# Reading the interface of a nanobody against a Rhizobium protein

The starting design is a 124-residue nanobody modelled against a helix-turn-helix domain-containing protein from Rhizobium. Its CDR3 runs alongside a target strand, while CDR1 and CDR2 gather around the end of a helix.

Target sequence: MVSGKRIALAPIEMRILRFLFEKQGQIGTREQLIEGVWPDPHAVESRTVDVHIGRLRRAFAGLRNLRIRTAYGAGYALDTTIVLPMS

Starting nanobody: QVQLQESGGGLVQPGSSLRLSCAASGFKFSYHLDHWVRQAPGKGPEWVSSIYSFGNIINYATSVKGRFSISRDNPSKTLYLQMNSLRPEDSAVYYCARFALGSVYGGSGLEFYRGQGTQVTVSS

Computed backbone of the complex, before any changes:
Amino acid sequence: MVSGKRIALAPIEMRILRFLFEKQGQIGTREQLIEGVWPDPHAVESRTVDVHIGRLRRAFAGLRNLRIRTAYGAGYALDTTIVLPMS
Amino acid sequence: QVQLQESGGGLVQPGSSLRLSCAASGFKFSYHLDHWVRQAPGKGPEWVSSIYSFGNIINYATSVKGRFSISRDNPSKTLYLQMNSLRPEDSAVYYCARFALGSVYGGSGLEFYRGQGTQVTVSS
Repeated sequence: MVSGKRIALAPIEMRILRFLFEKQGQIGTREQLIEGVWPDPHAVESRTVDVHIGRLRRAFAGLRNLRIRTAYGAGYALDTTIVLPMS
Repeated sequence: QVQLQESGGGLVQPGSSLRLSCAASGFKFSYHLDHWVRQAPGKGPEWVSSIYSFGNIINYATSVKGRFSISRDNPSKTLYLQMNSLRPEDSAVYYCARFALGSVYGGSGLEFYRGQGTQVTVSS
């Protein structure tokens, strides 16, 4: 038997998270995220990436075992040094 | 129905080795991050190690680095923790846990699963 939780995410947040999972903890630059996530990269500013990262962080607010790390001046990555939720 | 099932725990003497297994079943294709976490009586949970579904990045808690090794076998869908040079402070229930993106089949969002755990007791 397994205990499970689910956090629903909007489509852009899902694609960002998938991209960061594919980076396997490596930094995804804002440029890489724009090119890999948005259907029209030309219409997207780097600031837009930061807004969606903020939304992801709020969606994870109740979790102690998954974080998105900011690499200042570079981009974002998943943080792999986290603890399981207490329940 | 998805399942994570740990096995391989037991009672051993200090300095011994054990290999824990975590069999995953019922999961659709997904990107996931797998963990070993342990909890000793009266203490909070402690992260031990993590591995991505592609097996490219492996990280360890300082307390186990150099003694424990995480790995996975993708054909058998099994996660492993090789524990060497066991110490009494390693005694705990060991859980495997999975963060999975459910975007490909049957779900939108991030899913978190934890198994029932396997007891490891290191005592002279």

Numbering is sequential along each chain and follows no antibody scheme. Binder L110, F112 and R114 form backbone hydrogen bonds with target I7, K5 and S3. Binder Y31, L33, Y52, L101 and L110 surround the target's helical F21, and the framework meets the target's C-terminal tail.

All structures and changes in binding here are computed, not measured. Each variant is compared with the parent sequence, meaning the best design so far.

## CDR1 and CDR2 around the helix end

As a variant of the parent sequence, N56Y is predicted to be an equally effective binder. This CDR2 position keeps its backbone hydrogen bond to target Q24 but stops resting against it, while binder W47 picks up target V83. The asparagine side chain seems dispensable.

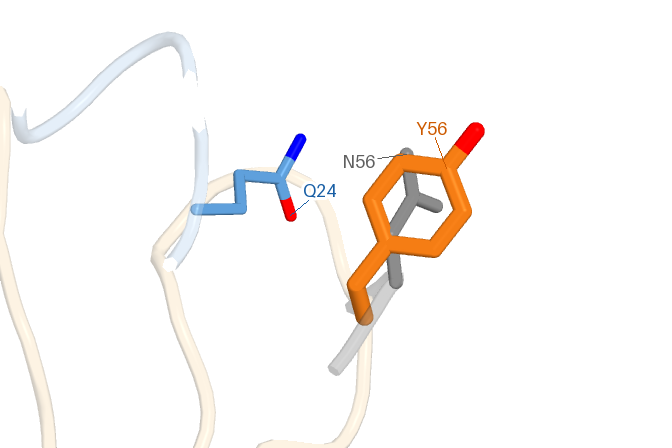
N56Y beside target Q24, with the old side chain gray, the new one orange and target residues blue. These views use one predicted model apiece and draw its polar contacts as dashes; only those that persist from model to model count as bonds in the text.

Y31E also makes the nanobody an equivalent binder in the model. The CDR1 tyrosine lies against target R18, F21 and E22 and hydrogen-bonds to E22. Glutamate forms a salt bridge with R18 but sits near the equally negative E22, so gains and costs may cancel.

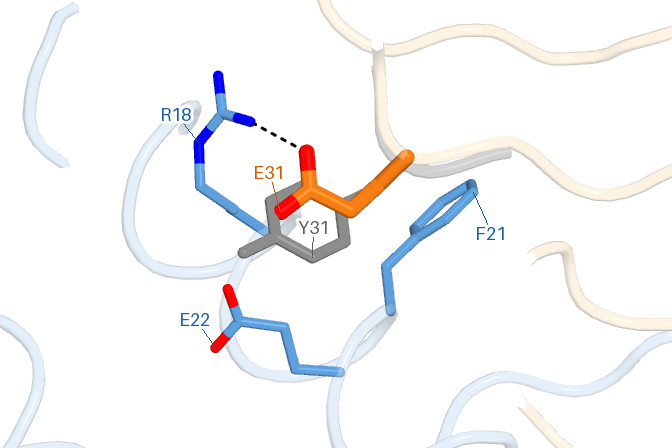
Y31E with target R18, F21 and E22.

When it comes to L33I/I57T, predicted binding stays where it was. In CDR1, isoleucine keeps target F21 and lets go of T80. In CDR2, threonine adds a hydrogen bond to target Q24 as binder N56 loses its own, possibly an even trade.

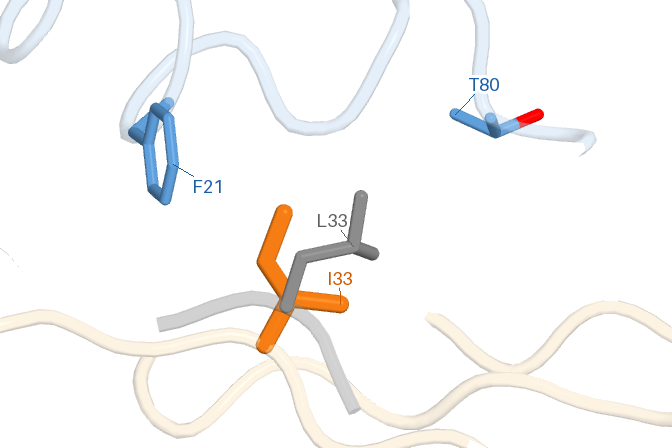
L33I with target F21 and T80.

Variant H32Y yields parity in predicted affinity. The CDR1 histidine only grazes target F21 and tyrosine finds no lasting contact, so little seems at stake.

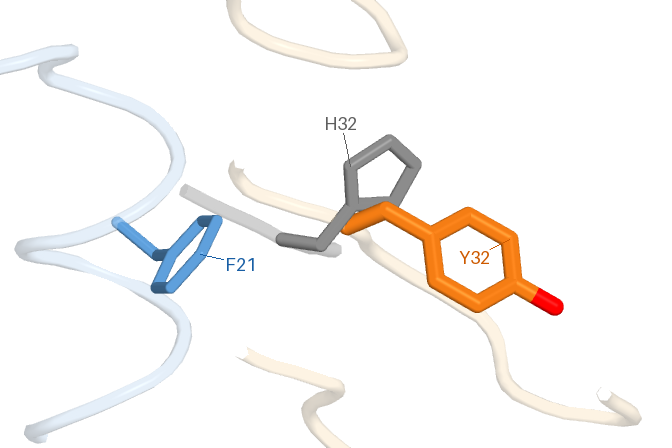
H32Y near target F21.

F54Q is expected to bind as well as the parent sequence. Like phenylalanine, glutamine rests against target Q24, and its amide adds a hydrogen bond to the backbone of target F21. This CDR2 position apparently does not require a ring.

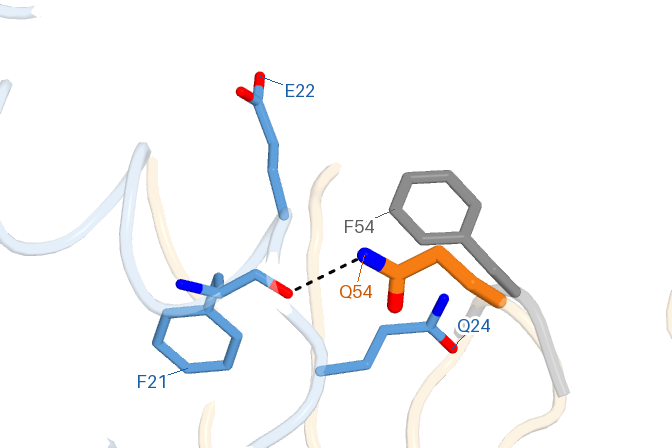
F54Q with target F21, E22 and Q24.

## Between the target's strand and helix

Relative to the parent sequence, G55K/S108D gives an equivalent predicted binder. Lysine makes fuller contact with target Q24 than glycine does. In CDR3, aspartate forms a salt bridge with target R6, and the serine's hydrogen bond to target L9 gives way to one between backbones. Binder N56 loses its bond to Q24 and binder L110 leaves target F21, which may offset these additions.

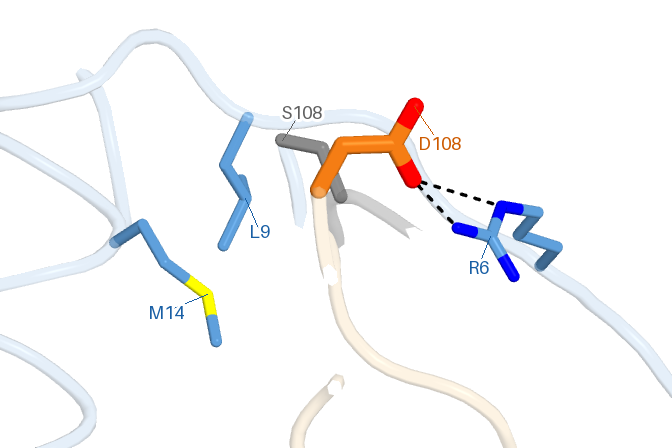
S108D with target R6, L9 and M14.

With Y31F/Y52R, predicted binding gets worse. Phenylalanine lacks the hydroxyl available for bonding to target E22. Arginine replaces a CDR2 ring that touches target F21, Q24, G25, L78 and T80, a partly nonpolar patch that may suit a charge poorly. The variant cannot be placed reliably, so its contacts are unknown and neither mutation can be singled out.

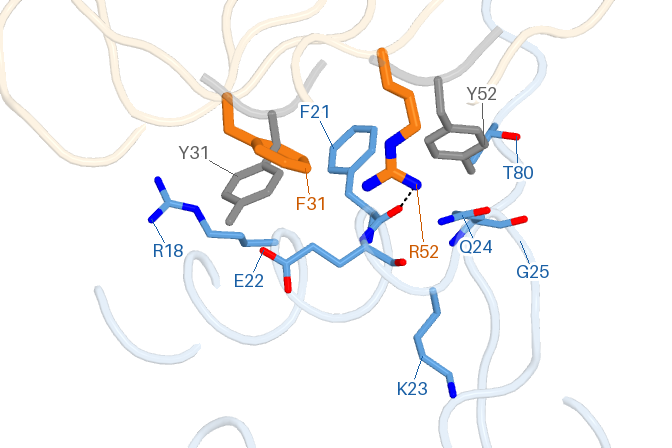
Y31F/Y52R with target R18, F21, E22, Q24, G25 and T80.

Variant L33K/F99S brings a loss of predicted affinity. In the parent sequence, L33 meets target F21 and T80, and F99 in CDR3 meets target N65 and L66. Making both hydrophobic side chains polar plausibly weakens that packing, though no dependable pose emerges to show it.

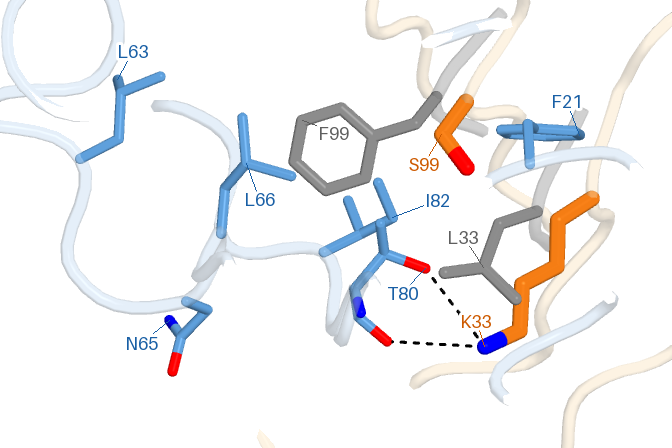
L33K/F99S with target F21, L63, N65, L66, T80 and I82.

## CDR3 and its surroundings

Y113W is computed to be as effective a binder as the parent sequence. The larger ring keeps target V2 and G4 and also reaches S3, but extra coverage of the target's N-terminus brings no evident benefit.

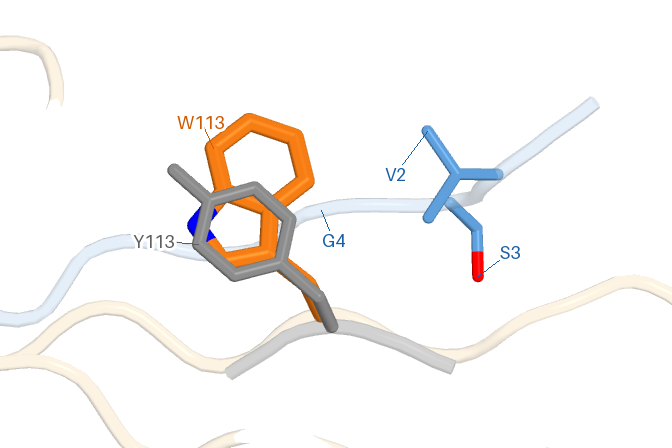
Y113W with target V2, S3 and G4.

F99I/L110V makes the nanobody a better predicted binder. Isoleucine gives up the phenylalanine's hold on target N65 and L66, leaving only glancing contacts. Valine keeps the backbone bond to target I7 and the contact with F60, but trades L17 and F21 for L66.

Nearby, binder S108 gains a backbone bond with target L9, and binder F112 settles against target K5 and I7. Smaller, beta-branched side chains may help CDR3 lie along the strand, although their separate contributions are unknown. This variant becomes the parent sequence.

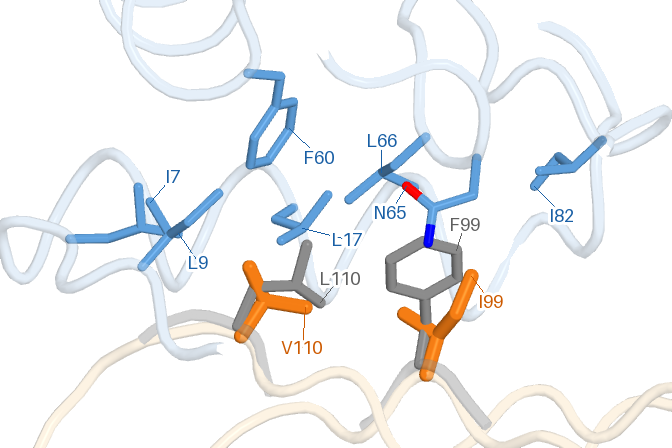
F99I/L110V with target I7, L9, L17, F60, N65, L66 and I82.

For F54K/L101W, modelled binding gets worse. Binder F54 now touches target F21, E22 and Q24, whereas lysine holds on to nothing. Binder L101 fits against target M14, L17, R18 and F21, and tryptophan retains only R18 and F21, perhaps because it is too bulky. Either loss could explain the result.

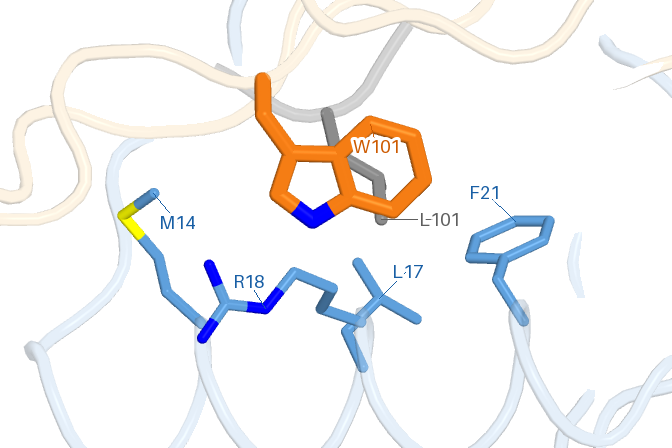
L101W with target M14, L17, R18 and F21.

Variant Y31P/S108I comes out level in predicted affinity. Proline keeps target R18 and F21 but loses E22. Isoleucine stays against target M14 and exchanges hydrogen bonding with L9 for a backbone bond to R6. Binder V110 also reaches target L17, which may compensate.

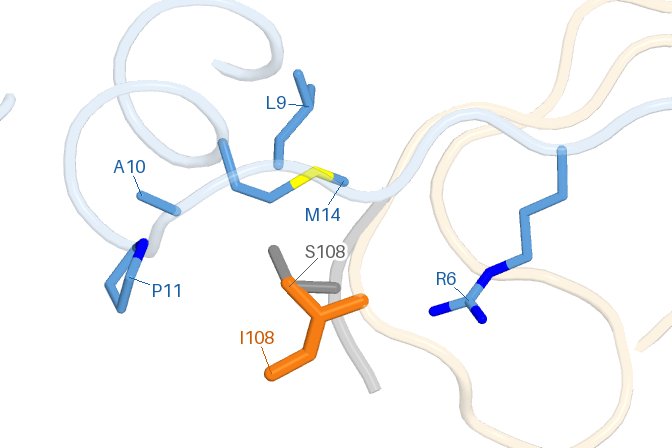
S108I with target R6, L9, A10, P11 and M14.

## The patch around target F21 and the strand edge

As a variant of the parent sequence, L33I is a stronger predicted binder. Leucine here touches target F21 and I82, while isoleucine touches only F21. Binder I57 gains target T80, but some framework contacts with the tail disappear, so the contacts do not readily explain the improvement.

The same mutation was neutral alongside I57T in the starting design, suggesting that its value depends on the surrounding sequence. L33I is carried forward.

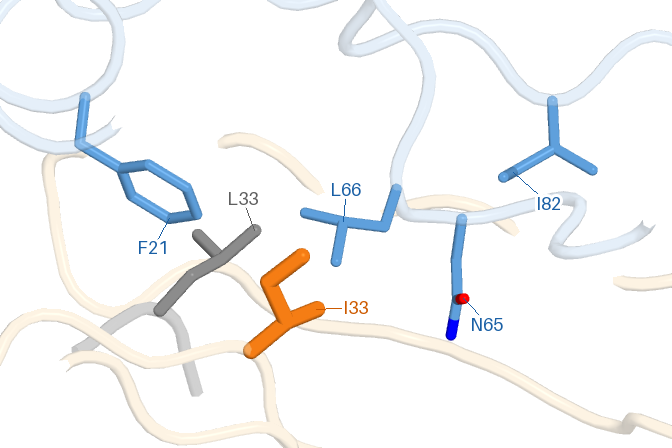
L33I with target F21, N65, L66 and I82.

Relative to this parent sequence, F54K/S108I makes a far poorer binder in the model. Lysine loses the ring's contacts with target F21 and Q24. Isoleucine engages target L9 and M14 more firmly than serine does here, but binder Y31, W47 and Y52 lose target F21, I82 and L78, respectively. That wider loss of hydrophobic packing may account for the large drop.

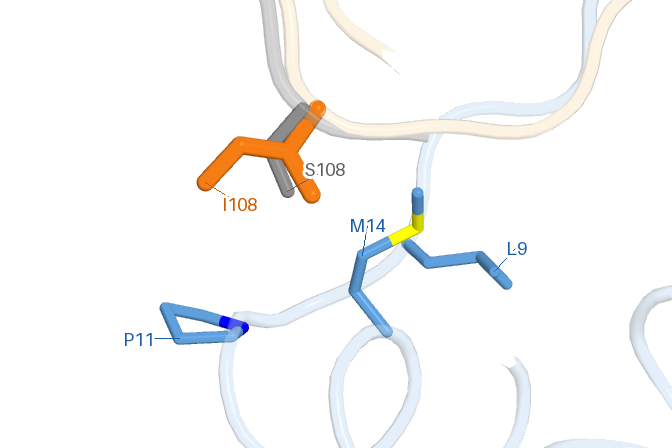
S108I with target L9, P11 and M14.

When it comes to F54K/E111G, predicted binding gets worse. Lysine gives up target F21 and merely brushes Q24, while glycine removes the CDR3 side chain lying against target R6. Every variant containing F54K fares worse, which casts suspicion on the lysine, although it is never tested alone.

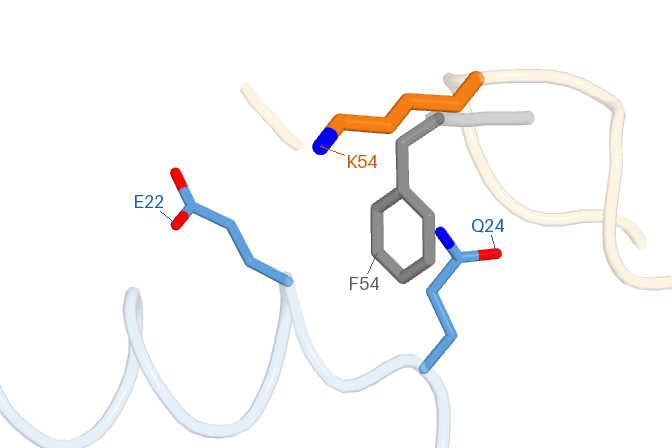
F54K with target E22 and Q24, the old binder laid onto the new pose.

Variant Y31G/Y52N brings a large loss of predicted affinity. Binder Y31 covers target F21 and E22, and binder Y52 covers target L78 and T80. Their small replacements hardly reach the target. Since position 31 tolerated glutamate and proline earlier, Y52 is the likelier source, though glycine may carry its own cost.

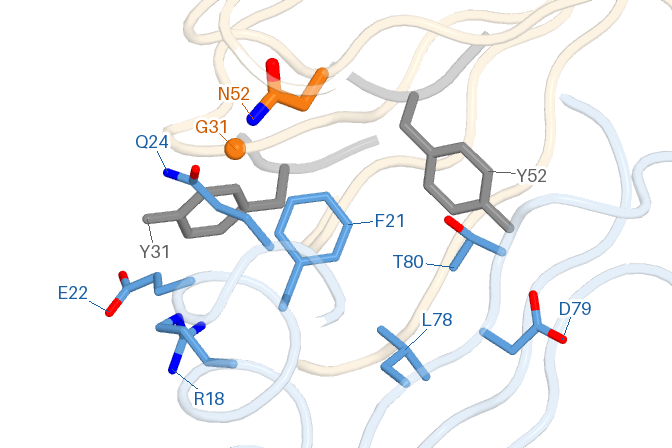
Y31G/Y52N with target R18, F21, E22, Q24, L78, D79 and T80.

Y105P/G109S is predicted to be a stronger binder than the parent sequence. Serine rests against target R6, where glycine only skimmed I7, A8, L9 and M14. Position 105 has no persistent target contact before or after. Both mutations could restrict CDR3's flexibility, but their effects cannot be separated, and both are kept.

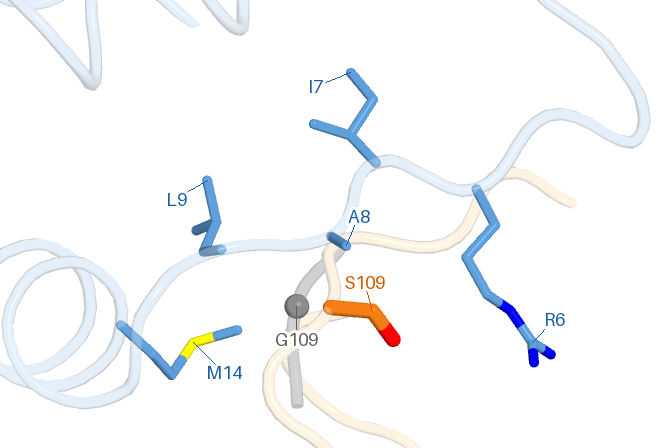
G109S with target R6, I7, A8, L9 and M14.

## The whole interface

The best design overall is L33I/F99I/Y105P/G109S/L110V. It is predicted to bind far better than the starting design, with moderate confidence in the modelled interface.

Final nanobody: QVQLQESGGGLVQPGSSLRLSCAASGFKFSYHIDHWVRQAPGKGPEWVSSIYSFGNIINYATSVKGRFSISRDNPSKTLYLQMNSLRPEDSAVYYCARIALGSVPGGSSVEFYRGQGTQVTVSS

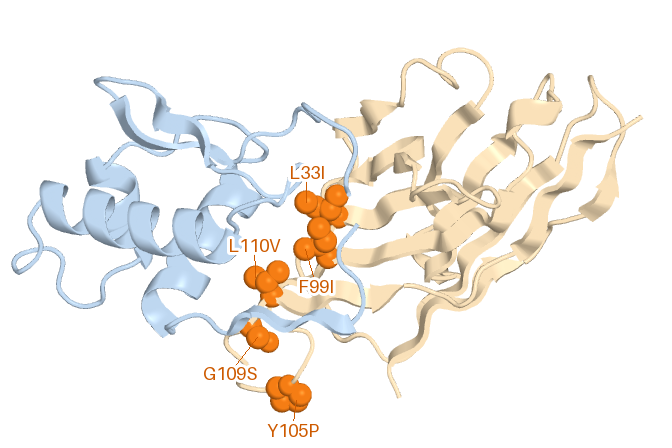
The final complex, with the target pale blue, the binder pale orange and side chains that differ from the start as orange spheres.

The predictions favor a CDR3 that pairs with the target's N-terminal strand through the backbones of binder S108, V110 and F112. Compact hydrophobic residues at binder 99 and 110 do well together, near target N65, L66 and F60, as does proline at 105 paired with serine at 109. Acidic E111 complements target R6, and aromatic F112 covers target I7 and L63.

Around the target's F21 helix, the favored binder has isoleucine at 33 and leucine at 101, with tyrosine at 52 beside target T80 and phenylalanine or glutamine at 54. Binder positions 31, 32, 56 and 113 accept some substitutions, and extra salt bridges from 31 or 108 bring no predicted gain.

The warnings all come from paired mutations. With that limit, the predictions favor keeping Y52 and E111, and avoiding lysine at binder 33 or 54, serine at 99 and a bulky ring at 101.